The surface that this antibody covers is mostly helical, with a short loop joining its helical stretches, and it offers a mixture of nonpolar, polar and charged side chains. It belongs to an AMED_5909 family protein from Allokutzneria, and the sequence used here may be a single domain of that protein.

The target sequence is: MRRRDGWAVAMRSRTLLEARETLLRLRPAPHARPSEWHTYHQQTVEVYAQVAEVDTDHRHEALYWVSHVRQKLADVEQRLPRQRR

The binder is an antibody Fv, which starts as: VH: QVQLVESGGGVVRPGRSLRLSCAASGFTFSFFIMNWVRQAPGKGLEWVAYILHMSSDKYYRDSVKGRFTISRDDSKNTLYLQMNSLRTEDTAVYYCARIVFLESKRTGGIGMQLVWGLGTTVTVSS VL: DIVMTQSPLSLSVTPGEPASISCRSSQSLVNDSGNTYLDWYLQKPGHSPQLLIYLVSNRLSGVPDRFSGSGSGTEYTLKISRVEAEDVGVYYCMQGRHNPFTFGQGTKLEIK

Residues are numbered sequentially along each chain, without an antibody numbering scheme. All structures and effects on binding described here are computed, and none is measured. Each mutant is made from the current lead, meaning the best design so far, and is compared with it.

The first mutant carries light-chain S33->Y in CDR-L1, and its predicted interaction with the target is preserved. A small hydroxyl side chain gives way to a large aromatic one. Neither the starting design nor the mutant can be placed reliably on the target, so contacts cannot explain this tolerance. The starting design remains the current lead.

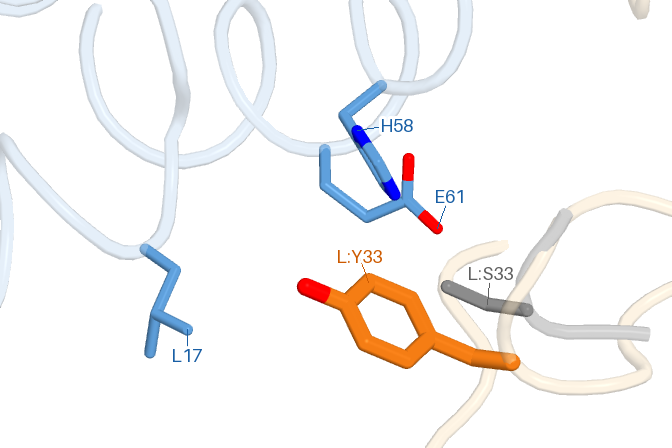
Light-chain S33->Y is shown near target L17, H58 and E61, with the old side chain in gray, the new one in orange and target residues in blue. Each close-up shows one of several predicted models, with close polar atoms joined by dashes; a bond that most other predictions lack is treated as absent in the text.

The light-chain R97->G mutant, in CDR-L3, looks like a worse binder than the current lead in the predictions. Glycine removes a long, positively charged side chain and gives the backbone more freedom. Either change could be costly, but the binding geometry is too uncertain to separate them. The arginine stays.

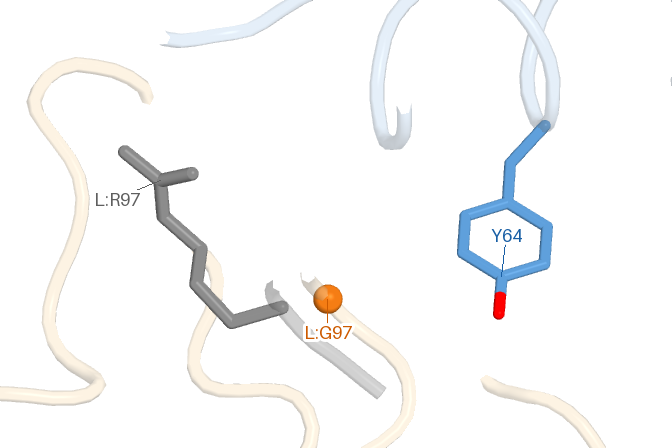
Light-chain R97->G is shown with target Y64, with the old binder laid onto the new pose.

With light-chain N31->R in place in CDR-L1, predicted binding falls. A short, neutral amide that can both donate and accept hydrogen bonds becomes a long, charged donor. No trustworthy model of either complex shows which difference matters, and the substitution is dropped.

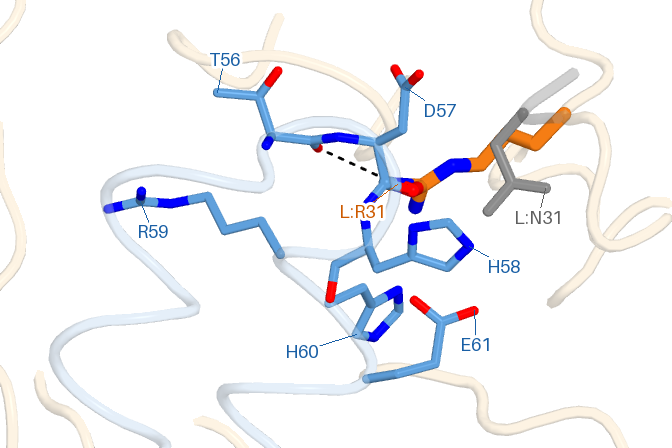
Light-chain N31->R is shown beside the target stretch from T56 to E61.

In the light-chain G96->R mutant, the modelled interaction with the target is weakened. Glycine fits tight spaces and backbone turns that other residues cannot, so CDR-L3 may have trouble accommodating arginine here. That inference rests on general chemistry, since the antibody's placement is still unresolved. The glycine is retained.

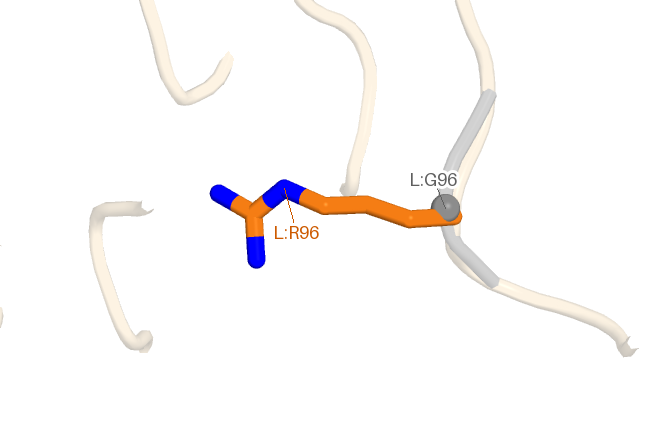
Light-chain G96->R is shown with the old binder laid onto the new pose and no target residue near enough to draw.

The heavy-chain F31->R mutant, in CDR-H1, is predicted to be neither a better nor a worse binder than the current lead. Exchanging an aromatic ring for a positive charge is a large chemical step, but it leaves the binding orientation uncertain, and there are no dependable contacts to interpret. It is not carried forward.

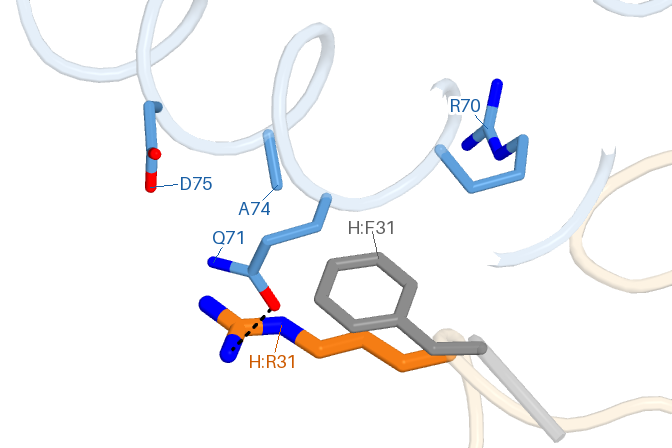
Heavy-chain F31->R is shown with target R70, Q71, A74 and D75.

With light-chain Y37->R in CDR-L1, computed binding falls. Tyrosine offers a flat ring for packing and a hydroxyl held at a fixed reach, a combination that flexible arginine may be unable to reproduce. The models are too uncertain to confirm this, and the tyrosine stays.

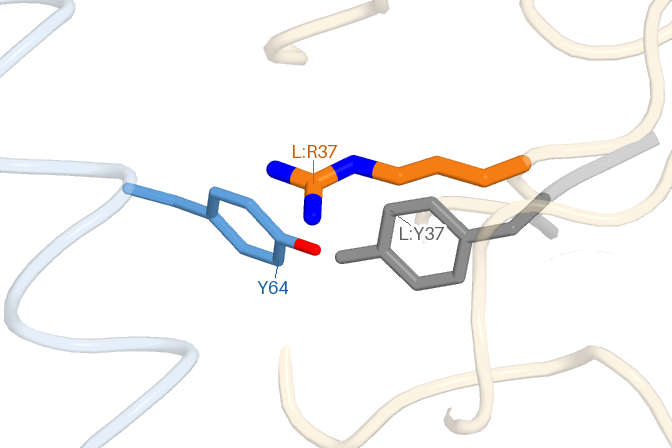
Light-chain Y37->R is shown with target Y64, with the old binder superimposed on the new pose.

In the light-chain N31->S mutant, the interaction with the target is predicted to weaken. Again there is no reliable complex to inspect. However, both a larger and a smaller polar residue have now fared worse at this CDR-L1 position, which suggests that the particular length and amide group of asparagine matter. The current lead is unchanged.

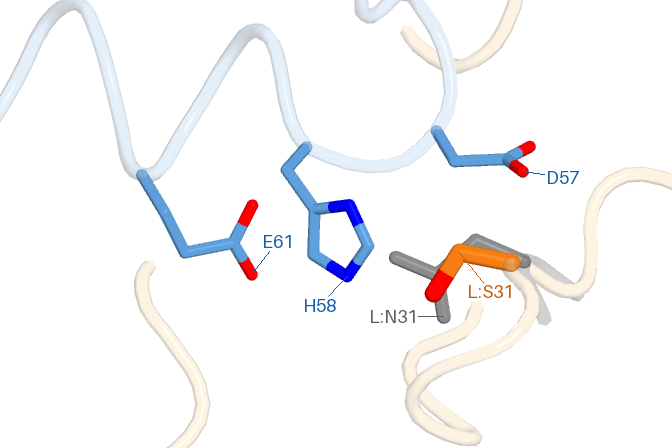
Light-chain N31->S is shown with target D57, H58 and E61.

The heavy-chain D57->V mutant, in CDR-H2, looks like a better binder than the current lead in the predictions. Whereas the aspartate version has no settled placement, this one can be positioned on the target, with the valine resting against target A49. Target E53 lies one helical turn from that alanine, so a plausible reason for the gain is the removal of a negative charge from a partly nonpolar, partly acidic neighborhood. This mutant becomes the current lead.

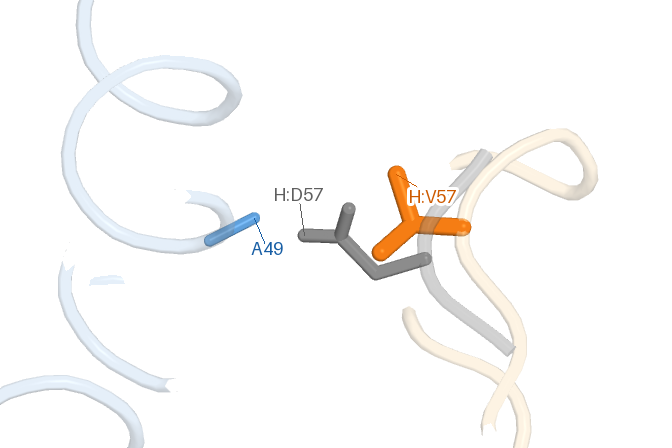
Heavy-chain D57->V is shown with target A49, with the old binder laid onto the new pose.

With heavy-chain H53->W in CDR-H2, predicted binding stays level. The histidine lies against target R70, and the larger tryptophan keeps that contact while also reaching target V45 and V66. Touching more surface is not necessarily an advantage, perhaps because the cost of fitting a bulky ring offsets the added packing. The tryptophan is not kept.

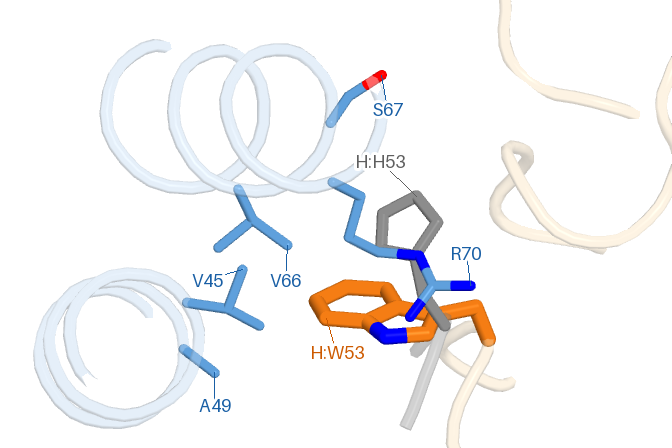
Heavy-chain H53->W is shown with target V45, A49, V66, S67 and R70.

In the heavy-chain F101->Y mutant, the computed interaction with the target is greatly weakened. In the current lead, this CDR-H3 phenylalanine nestles against target L63, Y64 and S67. With tyrosine, the antibody can no longer be placed with confidence. The residues differ only by a hydroxyl, so the likely explanation is a snug site with no room or no hydrogen-bonding partner for that group. The phenylalanine stays.

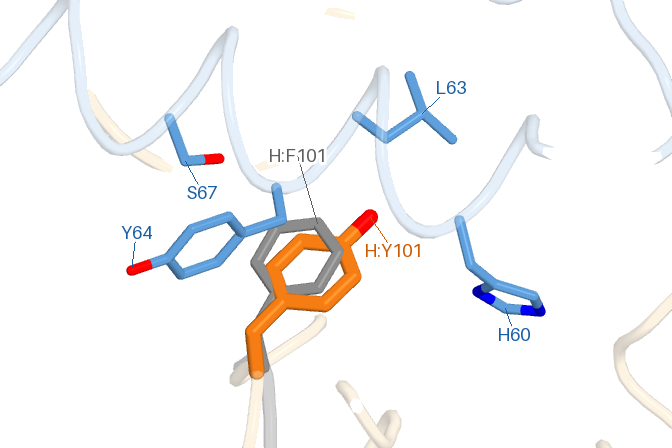
Heavy-chain F101->Y is shown with target H60, L63, Y64 and S67.

The heavy-chain F31->L mutant is predicted to be a better binder than the current lead. The phenylalanine in CDR-H1 contacts target Q71 and A74, whereas leucine sits against R70 and Q71. Distant contacts change too: light-chain N35 gains a hydrogen bond to target E61, the backbone of light-chain G96 gains one to target R59, and the backbone of heavy-chain I110 loses its bond to target H60. The smaller nonpolar side chain may let the whole antibody settle more favorably. The leucine joins heavy-chain V57 in the current lead.

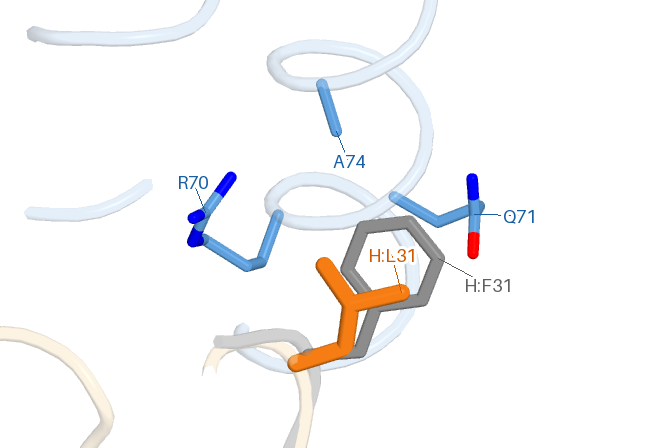
Heavy-chain F31->L is shown with target R70, Q71 and A74.

With heavy-chain V57->G in place, modelled binding stays level. Glycine gives up the valine's contact with target A49 and makes no lasting contact of its own. Elsewhere, the backbone of heavy-chain I110 regains its hydrogen bond to target H60, and heavy-chain H53 loses a contact with target V45. Because the valine side chain is dispensable, the earlier gain at this position probably owes more to removing aspartate than to adding packing. The current lead keeps valine.

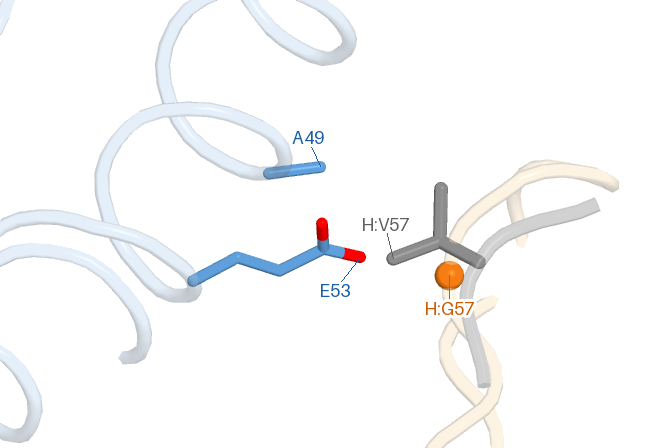
Heavy-chain V57->G is shown with target A49 and E53.

In the heavy-chain H53->P mutant, the predicted interaction with the target is strengthened. The histidine touches target V45 and R70, while proline fits against V66 and R70. Around it, heavy-chain S30 gains a hydrogen bond to target R70, and heavy-chain Y50 and L52 come into contact with target L63. The backbone of light-chain G96 loses its hydrogen bonds to target R59 and H60. Proline restricts the backbone and may hold CDR-H2 in a shape that helps its neighbors pack, a benefit that the bulk of tryptophan would not supply. This substitution is carried forward.

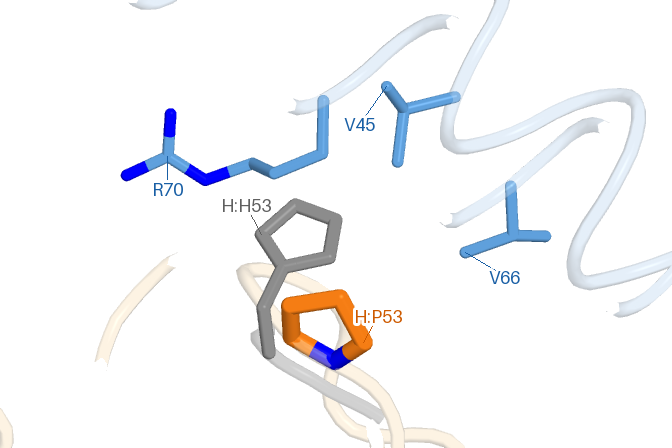
Heavy-chain H53->P is shown with target V45, V66 and R70.

The light-chain G96->D mutant looks like a worse binder than the current lead in the models. Glycine only grazes target H60. Aspartate packs against that histidine and hydrogen bonds to it, while its backbone bonds to target R59 and H60, and heavy-chain L31 picks up contact with target Q71. The price is paid elsewhere: heavy-chain Y50 leaves target L63, and the hydrogen bonds from the heavy-chain I110 backbone to target H60 and from light-chain N31 to target E61 disappear. With both arginine and aspartate faring worse, it seems that a side chain here, at least a charged one, disturbs its surroundings. The glycine stays.

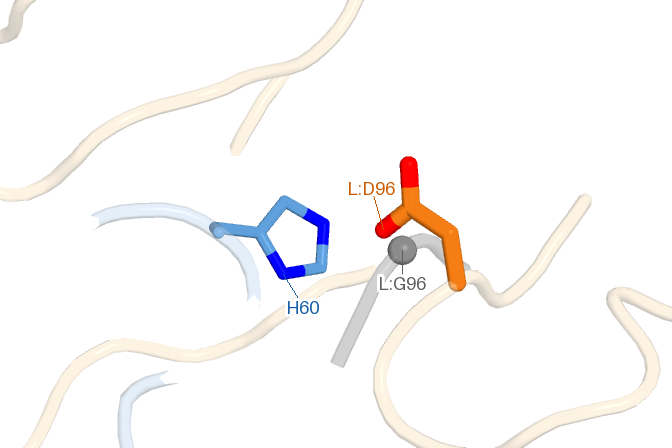
Light-chain G96->D is shown with target H60.

With light-chain D32->S in CDR-L1, predicted binding rises. The aspartate makes a backbone hydrogen bond to target D57, but it also lies against that residue, bringing negative charges close together. Serine keeps the backbone bond and adds a side-chain hydrogen bond to the same target aspartate. Heavy-chain L31 also regains contact with target Q71. The gain most likely comes from replacing a repelling charge with a small, neutral donor. This mutant becomes the current lead.

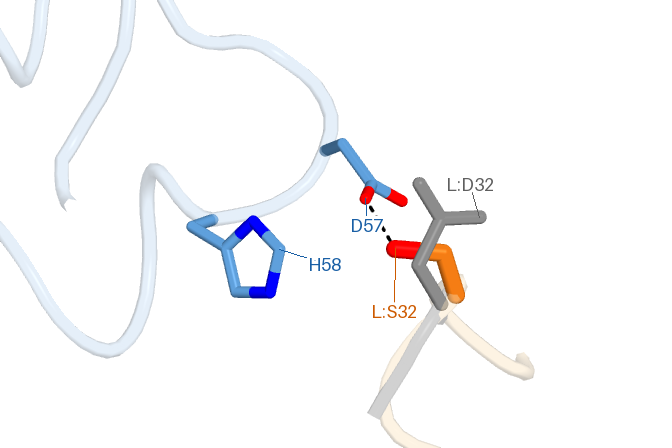
Light-chain D32->S is shown with target D57 and H58.

In the light-chain N99->R mutant, the modelled interaction with the target is preserved. The CDR-L3 asparagine rests against target R59 and hydrogen bonds to it. Arginine keeps the packing and forms a salt bridge with target E53, but it loses the hydrogen bond and puts its positive charge beside that of R59. These effects appear to cancel, so a new salt bridge is best judged together with the other charges nearby. The asparagine is retained.

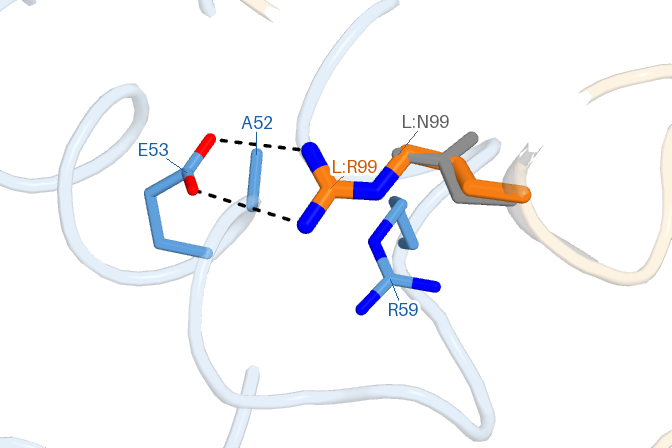
Light-chain N99->R is shown with target A52, E53 and R59.

The heavy-chain I33->L mutant, in CDR-H1, is predicted to be a far worse binder than the current lead. Both residues pack against target L63, so the contacts do not explain the loss. Isoleucine branches closer to the backbone than leucine does, and that shape may matter for supporting the adjacent loops. The isoleucine stays.

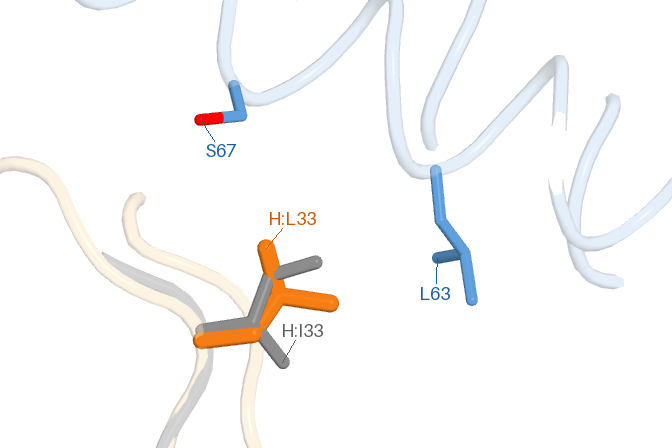
Heavy-chain I33->L is shown with target L63 and S67.

With heavy-chain V57->K in place, computed binding stays level. Valine now touches target A49 and E53. Lysine keeps those contacts, reaches target Q50 and forms a salt bridge with E53, but heavy-chain L31 loses contact with target Q71 and heavy-chain L52 with target V66. Glycine and lysine have each matched valine, which supports the idea that this position mainly needs to avoid a negative charge. The lysine is not adopted.

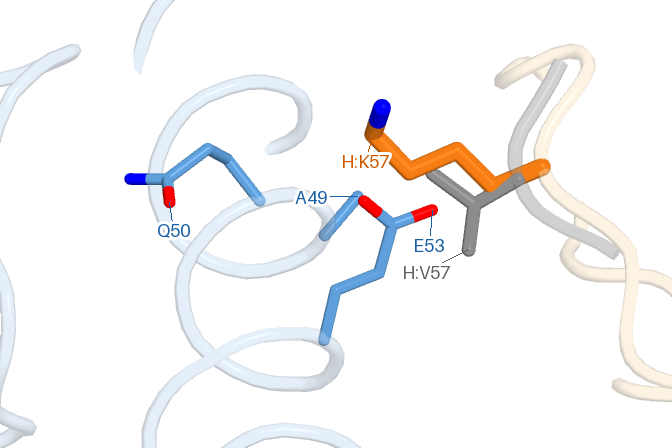
Heavy-chain V57->K is shown with target A49, Q50 and E53.

The best design overall combines heavy-chain F31->L, H53->P and D57->V with light-chain D32->S. It is predicted to bind far better than the starting design, and its interface is modelled with confidence.

Its sequence is: VH: QVQLVESGGGVVRPGRSLRLSCAASGFTFSLFIMNWVRQAPGKGLEWVAYILPMSSVKYYRDSVKGRFTISRDDSKNTLYLQMNSLRTEDTAVYYCARIVFLESKRTGGIGMQLVWGLGTTVTVSS VL: DIVMTQSPLSLSVTPGEPASISCRSSQSLVNSSGNTYLDWYLQKPGHSPQLLIYLVSNRLSGVPDRFSGSGSGTEYTLKISRVEAEDVGVYYCMQGRHNPFTFGQGTKLEIK

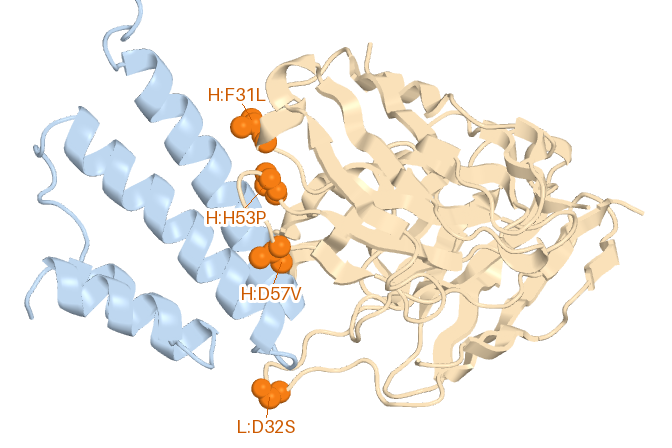
The whole final complex is shown with the target in pale blue, the binder in pale orange and the side chains that differ from the start as orange spheres.

Against this target, the predictions favor closely fitted nonpolar side chains over the helical surface. Heavy-chain F101 sits on target L63, Y64 and S67, and heavy-chain I33 on target L63, and even a conservative substitution at either is expected to be very costly. Beside them, the models prefer leucine at heavy-chain position 31, against target R70 and Q71, and proline at heavy-chain position 53, against target V66 and R70. Heavy-chain L52 and M54 extend this packing, although neither is varied here. Heavy-chain position 57, near target A49 and E53, accepts valine, glycine or lysine and does less well with aspartate.

Along the target stretch from T56 to E61, the predictions favor polar partners from the light chain. Light-chain N31 and S32 hydrogen bond to target D57, and light-chain R97 forms a salt bridge with it. Light-chain N31, N35 and Y37 bond to target E61, with the tyrosine ring also lying against target H60, and light-chain position 96 does best as glycine among the residues tried. The predictions argue against placing acids near target E53 or D57, against altering the shapes that meet target L63, and against adding local contacts at the expense of the surrounding hydrogen bonds.